# Editing a nanobody against a Nectriaceae nucleoside 2-deoxyribosyltransferase

The surface covered by the starting nanobody on this Nectriaceae nucleoside 2-deoxyribosyltransferase was a patch of loops and helix ends, where charged side chains lay among exposed backbone groups and aliphatic residues. All structures and outcomes described here were computed, and none was tested by experiment.

Target sequence: MASMAPPAQVIKAPARPQQTHRLSVFLAGTTSATGERDWRDALSNSLADQPVTLFNPKRTDWDSTWREDSSDKRWADQIQWELDMQDVADVIVVLFHGVTPAPISLAEMGMASRTGKLIACALDGYSKQGYVEAVCRKYKAPFVRNEDDLRRVVIERLGELRTGSAGR

Starting nanobody, numbered sequentially rather than by an antibody scheme: QVKLQESGGGLVQPGGSLRLSCASSVPLSRIHKMGWYRQAPGKQRELVAGIDIIGSTYYADSVKGRFTISRDDAKNTVFLQMNSLTTEDTAVYYCNAMANYGGRLYDYWGQGTQVTVSS

The predicted pose of the binder on its target:
Amino acid sequence: MASMAPPAQVIKAPARPQQTHRLSVFLAGTTSATGERDWRDALSNSLADQPVTLFNPKRTDWDSTWREDSSDKRWADQIQWELDMQDVADVIVVLFHGVTPAPISLAEMGMASRTGKLIACALDGYSKQGYVEAVCRKYKAPFVRNEDDLRRVVIERLGELRTGSAGR
Amino acid sequence: QVKLQESGGGLVQPGGSLRLSCASSVPLSRIHKMGWYRQAPGKQRELVAGIDIIGSTYYADSVKGRFTISRDDAKNTVFLQMNSLTTEDTAVYYCNAMANYGGRLYDYWGQGTQVTVSS
């Protein structure tokens, strides 16, 4: 009987518990409340059998009326957490949904584009989909247009990193 | 390119301790994360402990509470403190670094250092 891997760990902002897995994925991207599903939850559920820690910046107690600058400690702590966990993560997923301009997600994609960690997903209808694809082509980051392909590419990348297979 | 040099292996009795060192040819701030793997004869190489760029650590279940990974940025060195050693810990221990080269993460490996636990 093959050994069962421990289930994926989800760490939500602003928590900093010890990781239970060596490999980790940061879930950057659009935080649109569509009422029907949360792409971070969907991706996390689809990765539940992977030996991976998932950093999820979405929090249920976020109030969109908070100031978005250093004068609001709640905002400042969140941003520091996001920047720290992107430094820690082995993979940075950035998803762009067609209903939002997503300026922070574009900045995150730019910061990640040269790290070797980026996997980008820009759904059809995202106004800058072509730009996201061009950045990924330039820096040889995976680019996909739908969530099923995103899941597949993330699992493939984790498999490569798990085996220590640089140059294999 | 990252070059890694392990040291500190040797022969030790069960219940004893050893401290492994891994010196890096580049500052640790330029390394995404480092870890120790081990390989016993006839077995596959397995991850033992890891430490990332902000100091967060990982341990395999078989070594939790007995092994401690740490880093010294001033010496460009990562350490593995191994306590309460058993014969099951006998293996070649390899230092690993994952670092960005040309926009992609690569693994770099040391040559390994032998740890033998026997009475």

In the binder's CDR1, His32 and Lys33 converged on target Asp90. In CDR2, Ile53 and Ile54 rested against target Asp87 and Val88, while CDR3 spanned the target's Arg114 to Lys117 loop and the region around Leu161.

## G103R

The first variant, G103R, was predicted to bind more loosely than the starting design, which remained the running best. Binder Gly103 had formed a backbone hydrogen bond with target Gly116, whereas the variant could not be placed reliably. Repulsion from nearby target Arg114 was one possible cause.

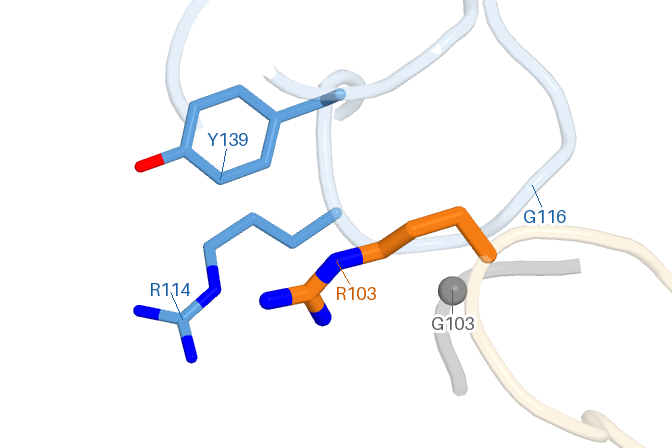
G103R near target Arg114, Gly116 and Tyr139, with the old residue in gray, the new in orange and the target's residues in blue. Throughout, dashed lines are the polar contacts of just the one model drawn; the text follows the consensus of the predictions, so the two can differ.

## G35V+N100I

The sequence containing G35V+N100I was predicted to bind far more loosely and had no dependable pose. Binder Gly35 had made no steady contact, but Asn100 had hydrogen-bonded to the backbone of target Arg114 and Thr115. An isoleucine side chain cannot do this, although the added bulk at position 35 may also have mattered.

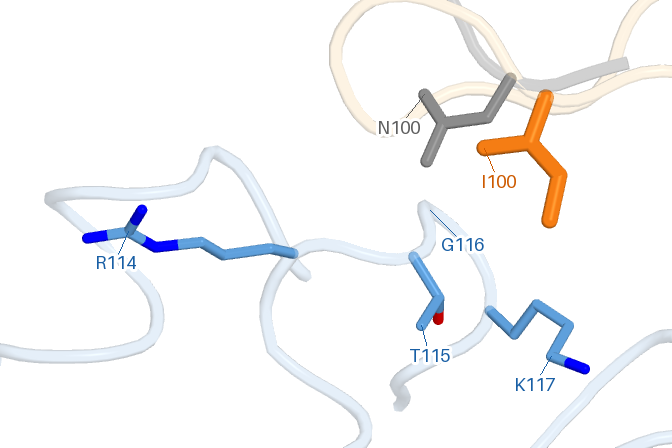
N100I beside target Arg114, Thr115, Gly116 and Lys117.

## K33R+L105N

In predicted binding, K33R+L105N made the nanobody far inferior to the running best. Binder Lys33 had linked the backbone of target Arg22 to the Asp90 carboxylate, and Leu105 had leaned on target Lys117. The new arrangement was uncertain, so either the bulkier cation or the lost hydrophobic surface could have been responsible.

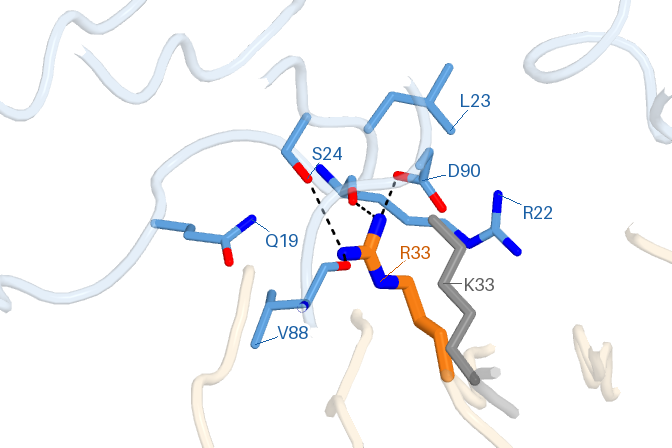
K33R among target Arg22, Leu23, Val88 and Asp90.

## G102D+D107N

The computed verdict on G102D+D107N was greatly improved binding, and this variant became the running best. Where binder Gly102 had lacked a steady partner, Asp102 formed a salt bridge with target Lys140. Binder Asn107 retained the contact with target Gly164 and added hydrogen bonds to Arg22 and the Leu161 backbone; unlike a carboxylate, an amide can donate to a backbone carbonyl. Binder Asn100 also exchanged its hydrogen bond to target Thr115 for a packing contact. Both edits offered plausible gains, but their contributions could not be separated.

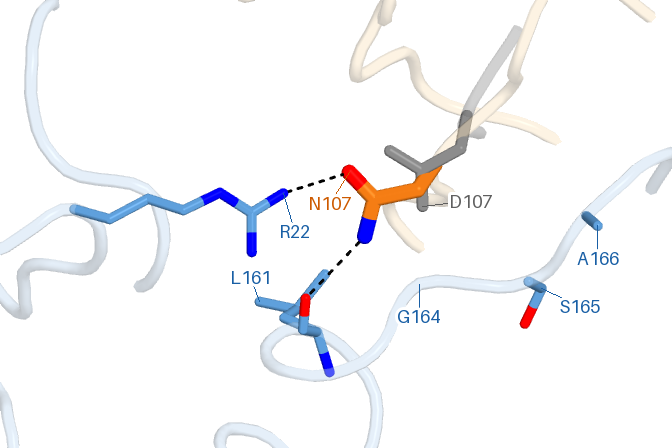
D107N with target Arg22, Leu161 and Gly164.

## L105R

Next came L105R, which was expected to weaken binding sharply. Binder Leu105 had lain against target Asp90 and Lys117, its backbone bonded to Gly116. No trustworthy pose emerged with arginine, suggesting that a long, charged side chain fitted poorly beside the target's lysine despite the neighbouring acid.

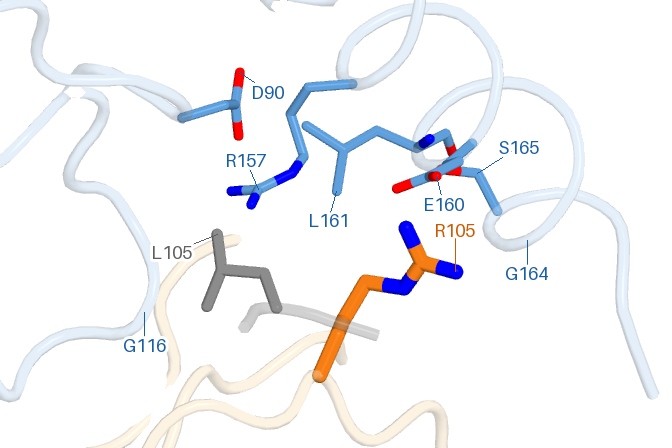
L105R near target Asp90, Gly116, Arg157 and Leu161.

## H32D+I54N+M98R+Y106D

H32D+I54N+M98R+Y106D was predicted to bind far more loosely than the running best, and its position was unresolved. Binder His32 had hydrogen-bonded to target Asp90 and the Val88 and Ala89 backbone, a setting likely to repel aspartate. Binder Ile54 and Met98 had supplied nonpolar contacts with target Val88 and Leu161, whereas Tyr106 had only grazed Ser165.

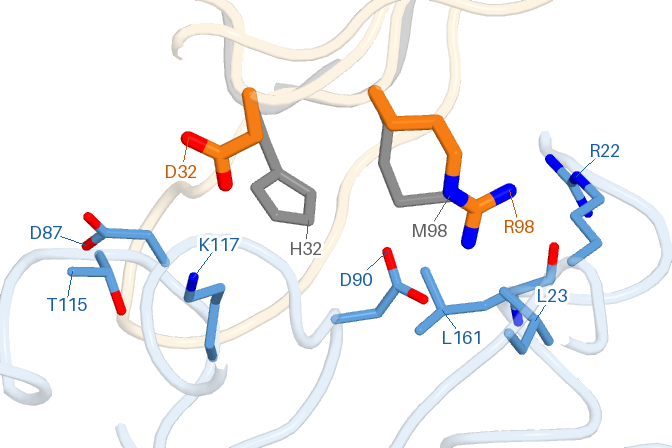
H32D+M98R, laid onto the earlier design's pose, near target Arg22, Asp90, Lys117 and Leu161.

## Y58F+M98F

The sequence carrying Y58F+M98F was modelled as binding much more loosely. Binder Phe58 settled against target His21 and Arg22, where tyrosine had merely brushed Gln19. Binder Phe98, however, kept methionine's contact with target Asp90 while losing Leu161, and binder His32 lost its bond to the target Val88 backbone. A rigid ring at position 98 may have fitted poorly, though neither edit was tried alone.

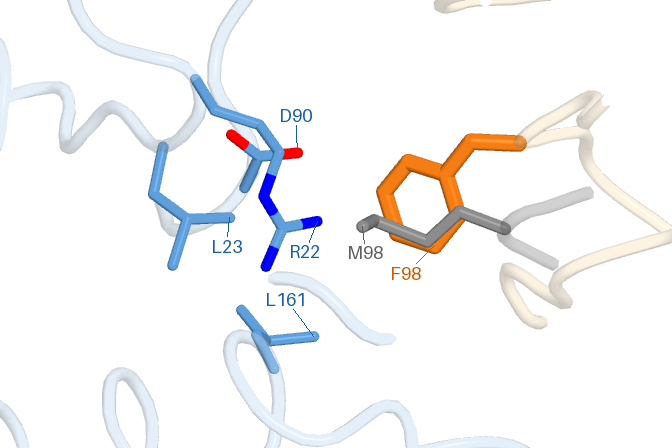
M98F with target Arg22, Leu23, Asp90 and Leu161.

## N100Y+D102R+R104Y+N107I

For binding the target, N100Y+D102R+R104Y+N107I was predicted to be far inferior to the running best, with no reliable placement. The edits removed the binder charges that had paired Asp102 with target Lys140 and Arg104 with target Glu160. They also removed the amides bonded to the target backbone at Arg114 and Leu161, so much of CDR3's polar complementarity presumably disappeared at once.

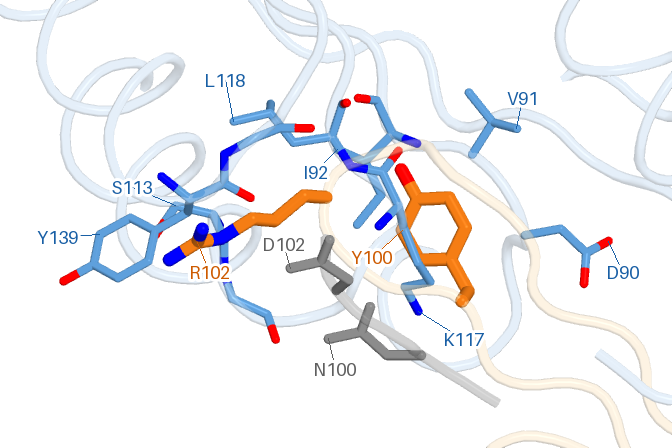
N100Y+D102R, superimposed on the earlier design's pose, near target Arg114, Lys117, Tyr139 and Lys140.

## K33R+I54D+Y58W+N100G

For K33R+I54D+Y58W+N100G, the predicted verdict was much weaker binding, and the complex was poorly defined. Binder Ile54 had rested on target Asp87 and Val88, an unpromising site for an acid, and glycine lacked the amide with which Asn100 had reached the target Arg114 backbone. The effects of enlarging binder Lys33 and Tyr58 could not be distinguished from these.

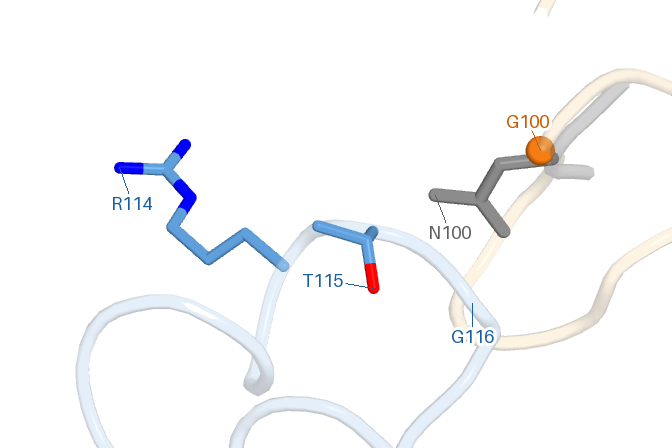
N100G, laid onto the earlier design's pose, beside target Arg114, Thr115 and Gly116.

## H32N+I54N+M98N+L105Q

H32N+I54N+M98N+L105Q followed and was expected to impair binding severely. Besides replacing binder His32, it put amides in place of hydrophobic side chains that had covered target Val88, Leu161 and Lys117. No convincing pose remained, perhaps because amides are costly to bury without well-placed partners.

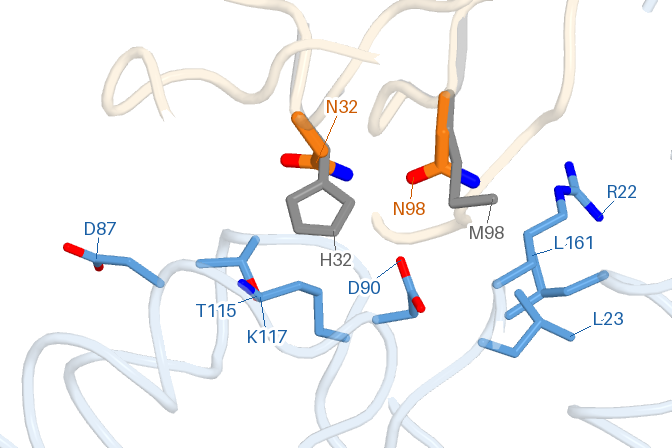
H32N+M98N, overlaid on the earlier design's pose, near target Asp90, Lys117 and Leu161.

## H32R+D52N+Y58W+L105I

H32R+D52N+Y58W+L105I was modelled as a far looser binder than the running best, and its orientation was uncertain. Binder Asp52 and Tyr58 had only skimmed the target, whereas His32 and Leu105 had both fitted against target Asp90 and Lys117. Disturbance of that shared site seemed the likelier explanation.

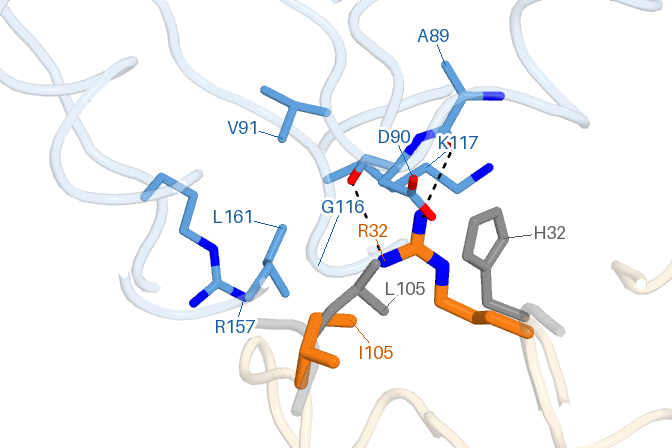
H32R+L105I around target Asp90, Gly116 and Lys117.

## D52K+Y58W+G103Q+L105Y

The sequence with D52K+Y58W+G103Q+L105Y was computed to bind far more loosely. Of the replaced binder residues, only Leu105 had made substantial contact, at target Asp90, Gly116 and Lys117. Tyrosine may have crowded that site, but without a credible pose the cause stayed open.

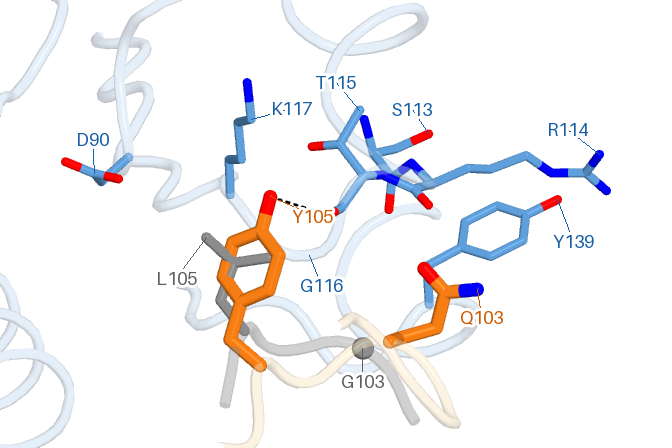
G103Q+L105Y near target Asp90, Gly116, Lys117 and Tyr139.

## G103Y

In modelled binding, G103Y made the nanobody superior to the running best, and it was carried forward with G102D+D107N. Binder Gly103 had made only glancing contact with target Gly116, Tyr139 and Lys140, whereas Tyr103 lay against Arg114 and Tyr139. Aromatic rings associate well with both arginine and other rings, which plausibly explained the gain. The earlier G103R result therefore seemed to reflect chemistry more than size.

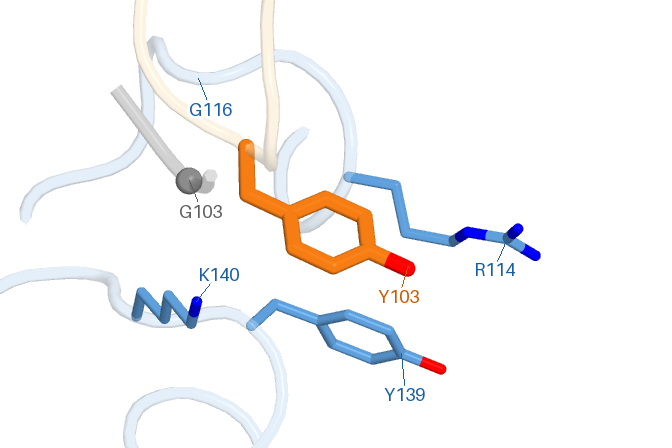
G103Y with target Arg114, Gly116, Tyr139 and Lys140.

## Y58T+D102Y+Y103N+N107Y

The verdict on Y58T+D102Y+Y103N+N107Y was a large fall in predicted binding, with no settled pose. Alongside peripheral Tyr58, it replaced every binder residue acquired so far. This presumably cost the salt bridge to target Lys140, the ring contacts with Arg114 and Tyr139, and the hydrogen bonds to Arg22 and Leu161.

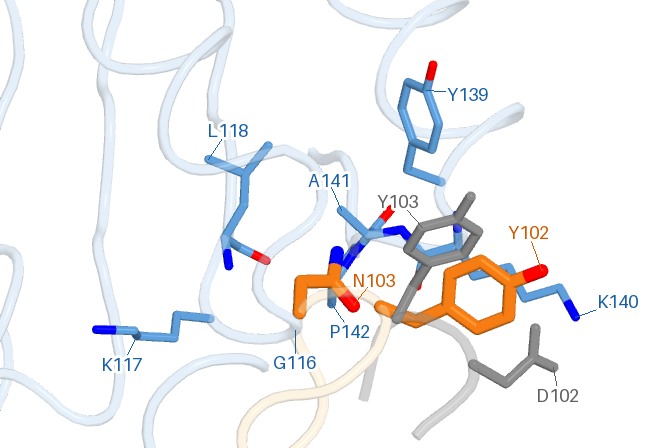
D102Y+Y103N, laid onto the earlier design's pose, near target Gly116, Tyr139 and Lys140.

## Y58E+Y59I+N100Q+L105F

Next was Y58E+Y59I+N100Q+L105F, which greatly worsened predicted binding. Binder Glu58 gained contact with target His21 and Arg22, position 59 stayed marginal, and Gln100 reproduced asparagine's contacts. Binder Phe105 still met target Asp90 and Lys117 but lost its backbone bond to Arg157, while binder His32 lost contact with target Ala89 and Lys117. These modest changes did not explain so large a decline.

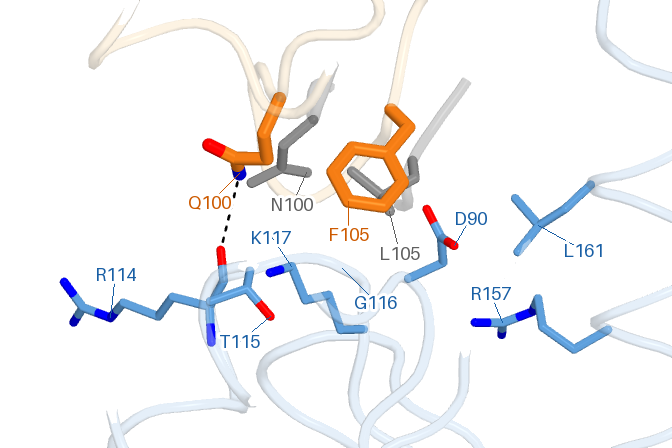
N100Q+L105F among target Asp90, Arg114, Lys117 and Arg157.

## I54E

I54E was expected to bind far more loosely than the running best and left the interface undefined. Binder Ile54 had made a hydrophobic contact with target Val88. Glutamate would bring a charge onto that nonpolar side chain, close to target Asp84 and Asp87, so both desolvation and repulsion were plausible penalties.

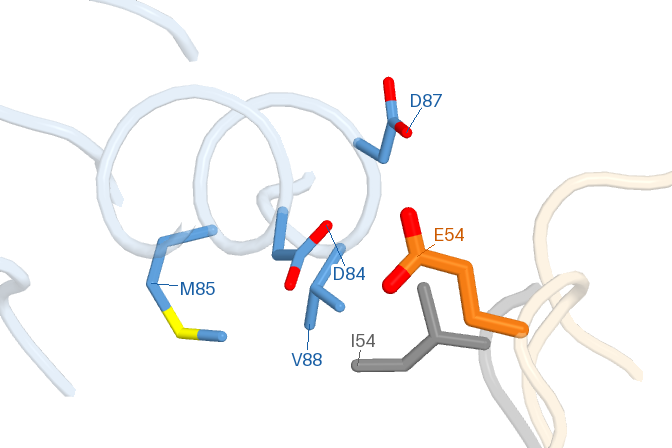
I54E, superimposed on the earlier design's pose, beside target Asp84, Met85, Asp87 and Val88.

## H32Y+L105I

The sequence containing H32Y+L105I was predicted to bind much more loosely, in a shifted pose. Binder Tyr32 kept a hydrogen bond to target Asp90 but lacked histidine's bonds to the Val88 and Ala89 backbone. Binder Ile105 met target Gly116, Lys117 and Leu161 while giving up Asp90 and Arg157. New hydrogen bonds from binder Thr57 to target Gln18 and Thr20 apparently did not compensate.

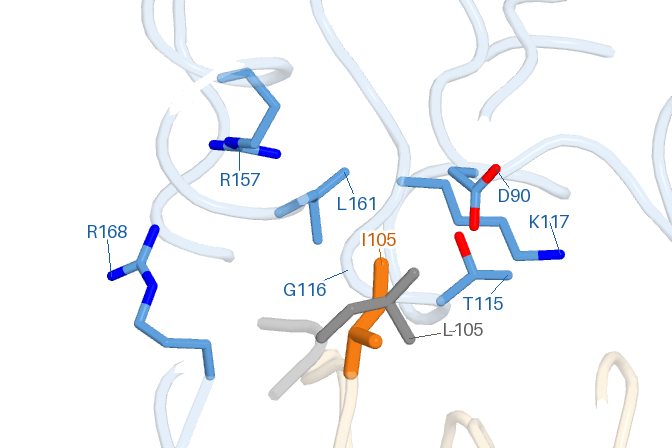
L105I near target Asp90, Gly116, Lys117, Arg157 and Leu161.

## I54L+Y58V+M98L+Y106R

In predicted binding, I54L+Y58V+M98L+Y106R was superior to the running best, and all four edits were retained. Binder Leu54 preserved the contact with target Val88, and Val58 sat against Thr20, which tyrosine had only brushed. Binder Leu98 touched target Leu161 more lightly than methionine had, and position 106 still had no steady partner. Elsewhere, the backbones of binder Met34 and Leu105 gained hydrogen bonds to target Arg22 and Gly116, respectively, while binder Asn107 lost its bond to Arg22. A small resettling of the interface may have helped, but no single edit could be credited.

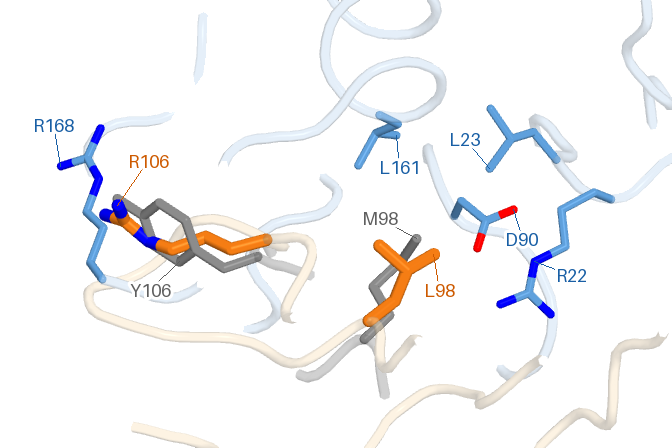
M98L+Y106R with target Arg22, Leu23, Asp90, Leu161 and Arg168.

## I54L+Y58V+M98L+G102D+G103Y+Y106R+D107N

The best design overall combined these seven edits. It had a confidently modelled interface and was predicted to bind far better than the starting nanobody.

Final sequence: QVKLQESGGGLVQPGGSLRLSCASSVPLSRIHKMGWYRQAPGKQRELVAGIDILGSTVYADSVKGRFTISRDDAKNTVFLQMNSLTTEDTAVYYCNALANYDYRLRNYWGQGTQVTVSS

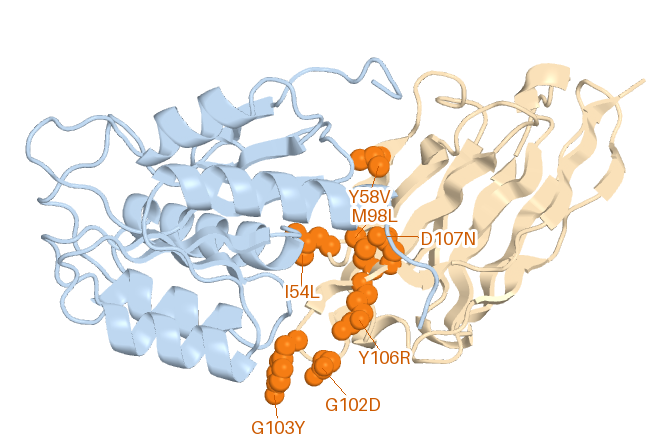
The final complex, with the target in pale blue, the binder in pale orange and side chains that differ from the start as orange spheres.

The predictions favored a binder that kept His32 and Lys33 around target Asp90, with Leu105 alongside. Every variant that altered these positions fared much worse, although only position 105 was edited alone. Along CDR3, they favored asparagines at 100 and 107 to bond with the target backbone, an acid at 102 facing target Lys140, an aromatic ring at 103 against target Arg114 and Tyr139, and arginine at 104 opposite target Glu160. Among the gains, only the ring at 103 was isolated by a single edit.

Aliphatic side chains were preferred at binder position 54, over target Val88, and methionine or leucine at 98, near target Leu161, while the peripheral positions 58 and 106 accepted valine and arginine. The clearest things to avoid were an acid at 54 and arginine at 103 or 105. On the weaker evidence of combined edits, the predictions also disfavored polar or aromatic replacements at 98 and 105, where moderately sized hydrophobic side chains appeared to suit this target best.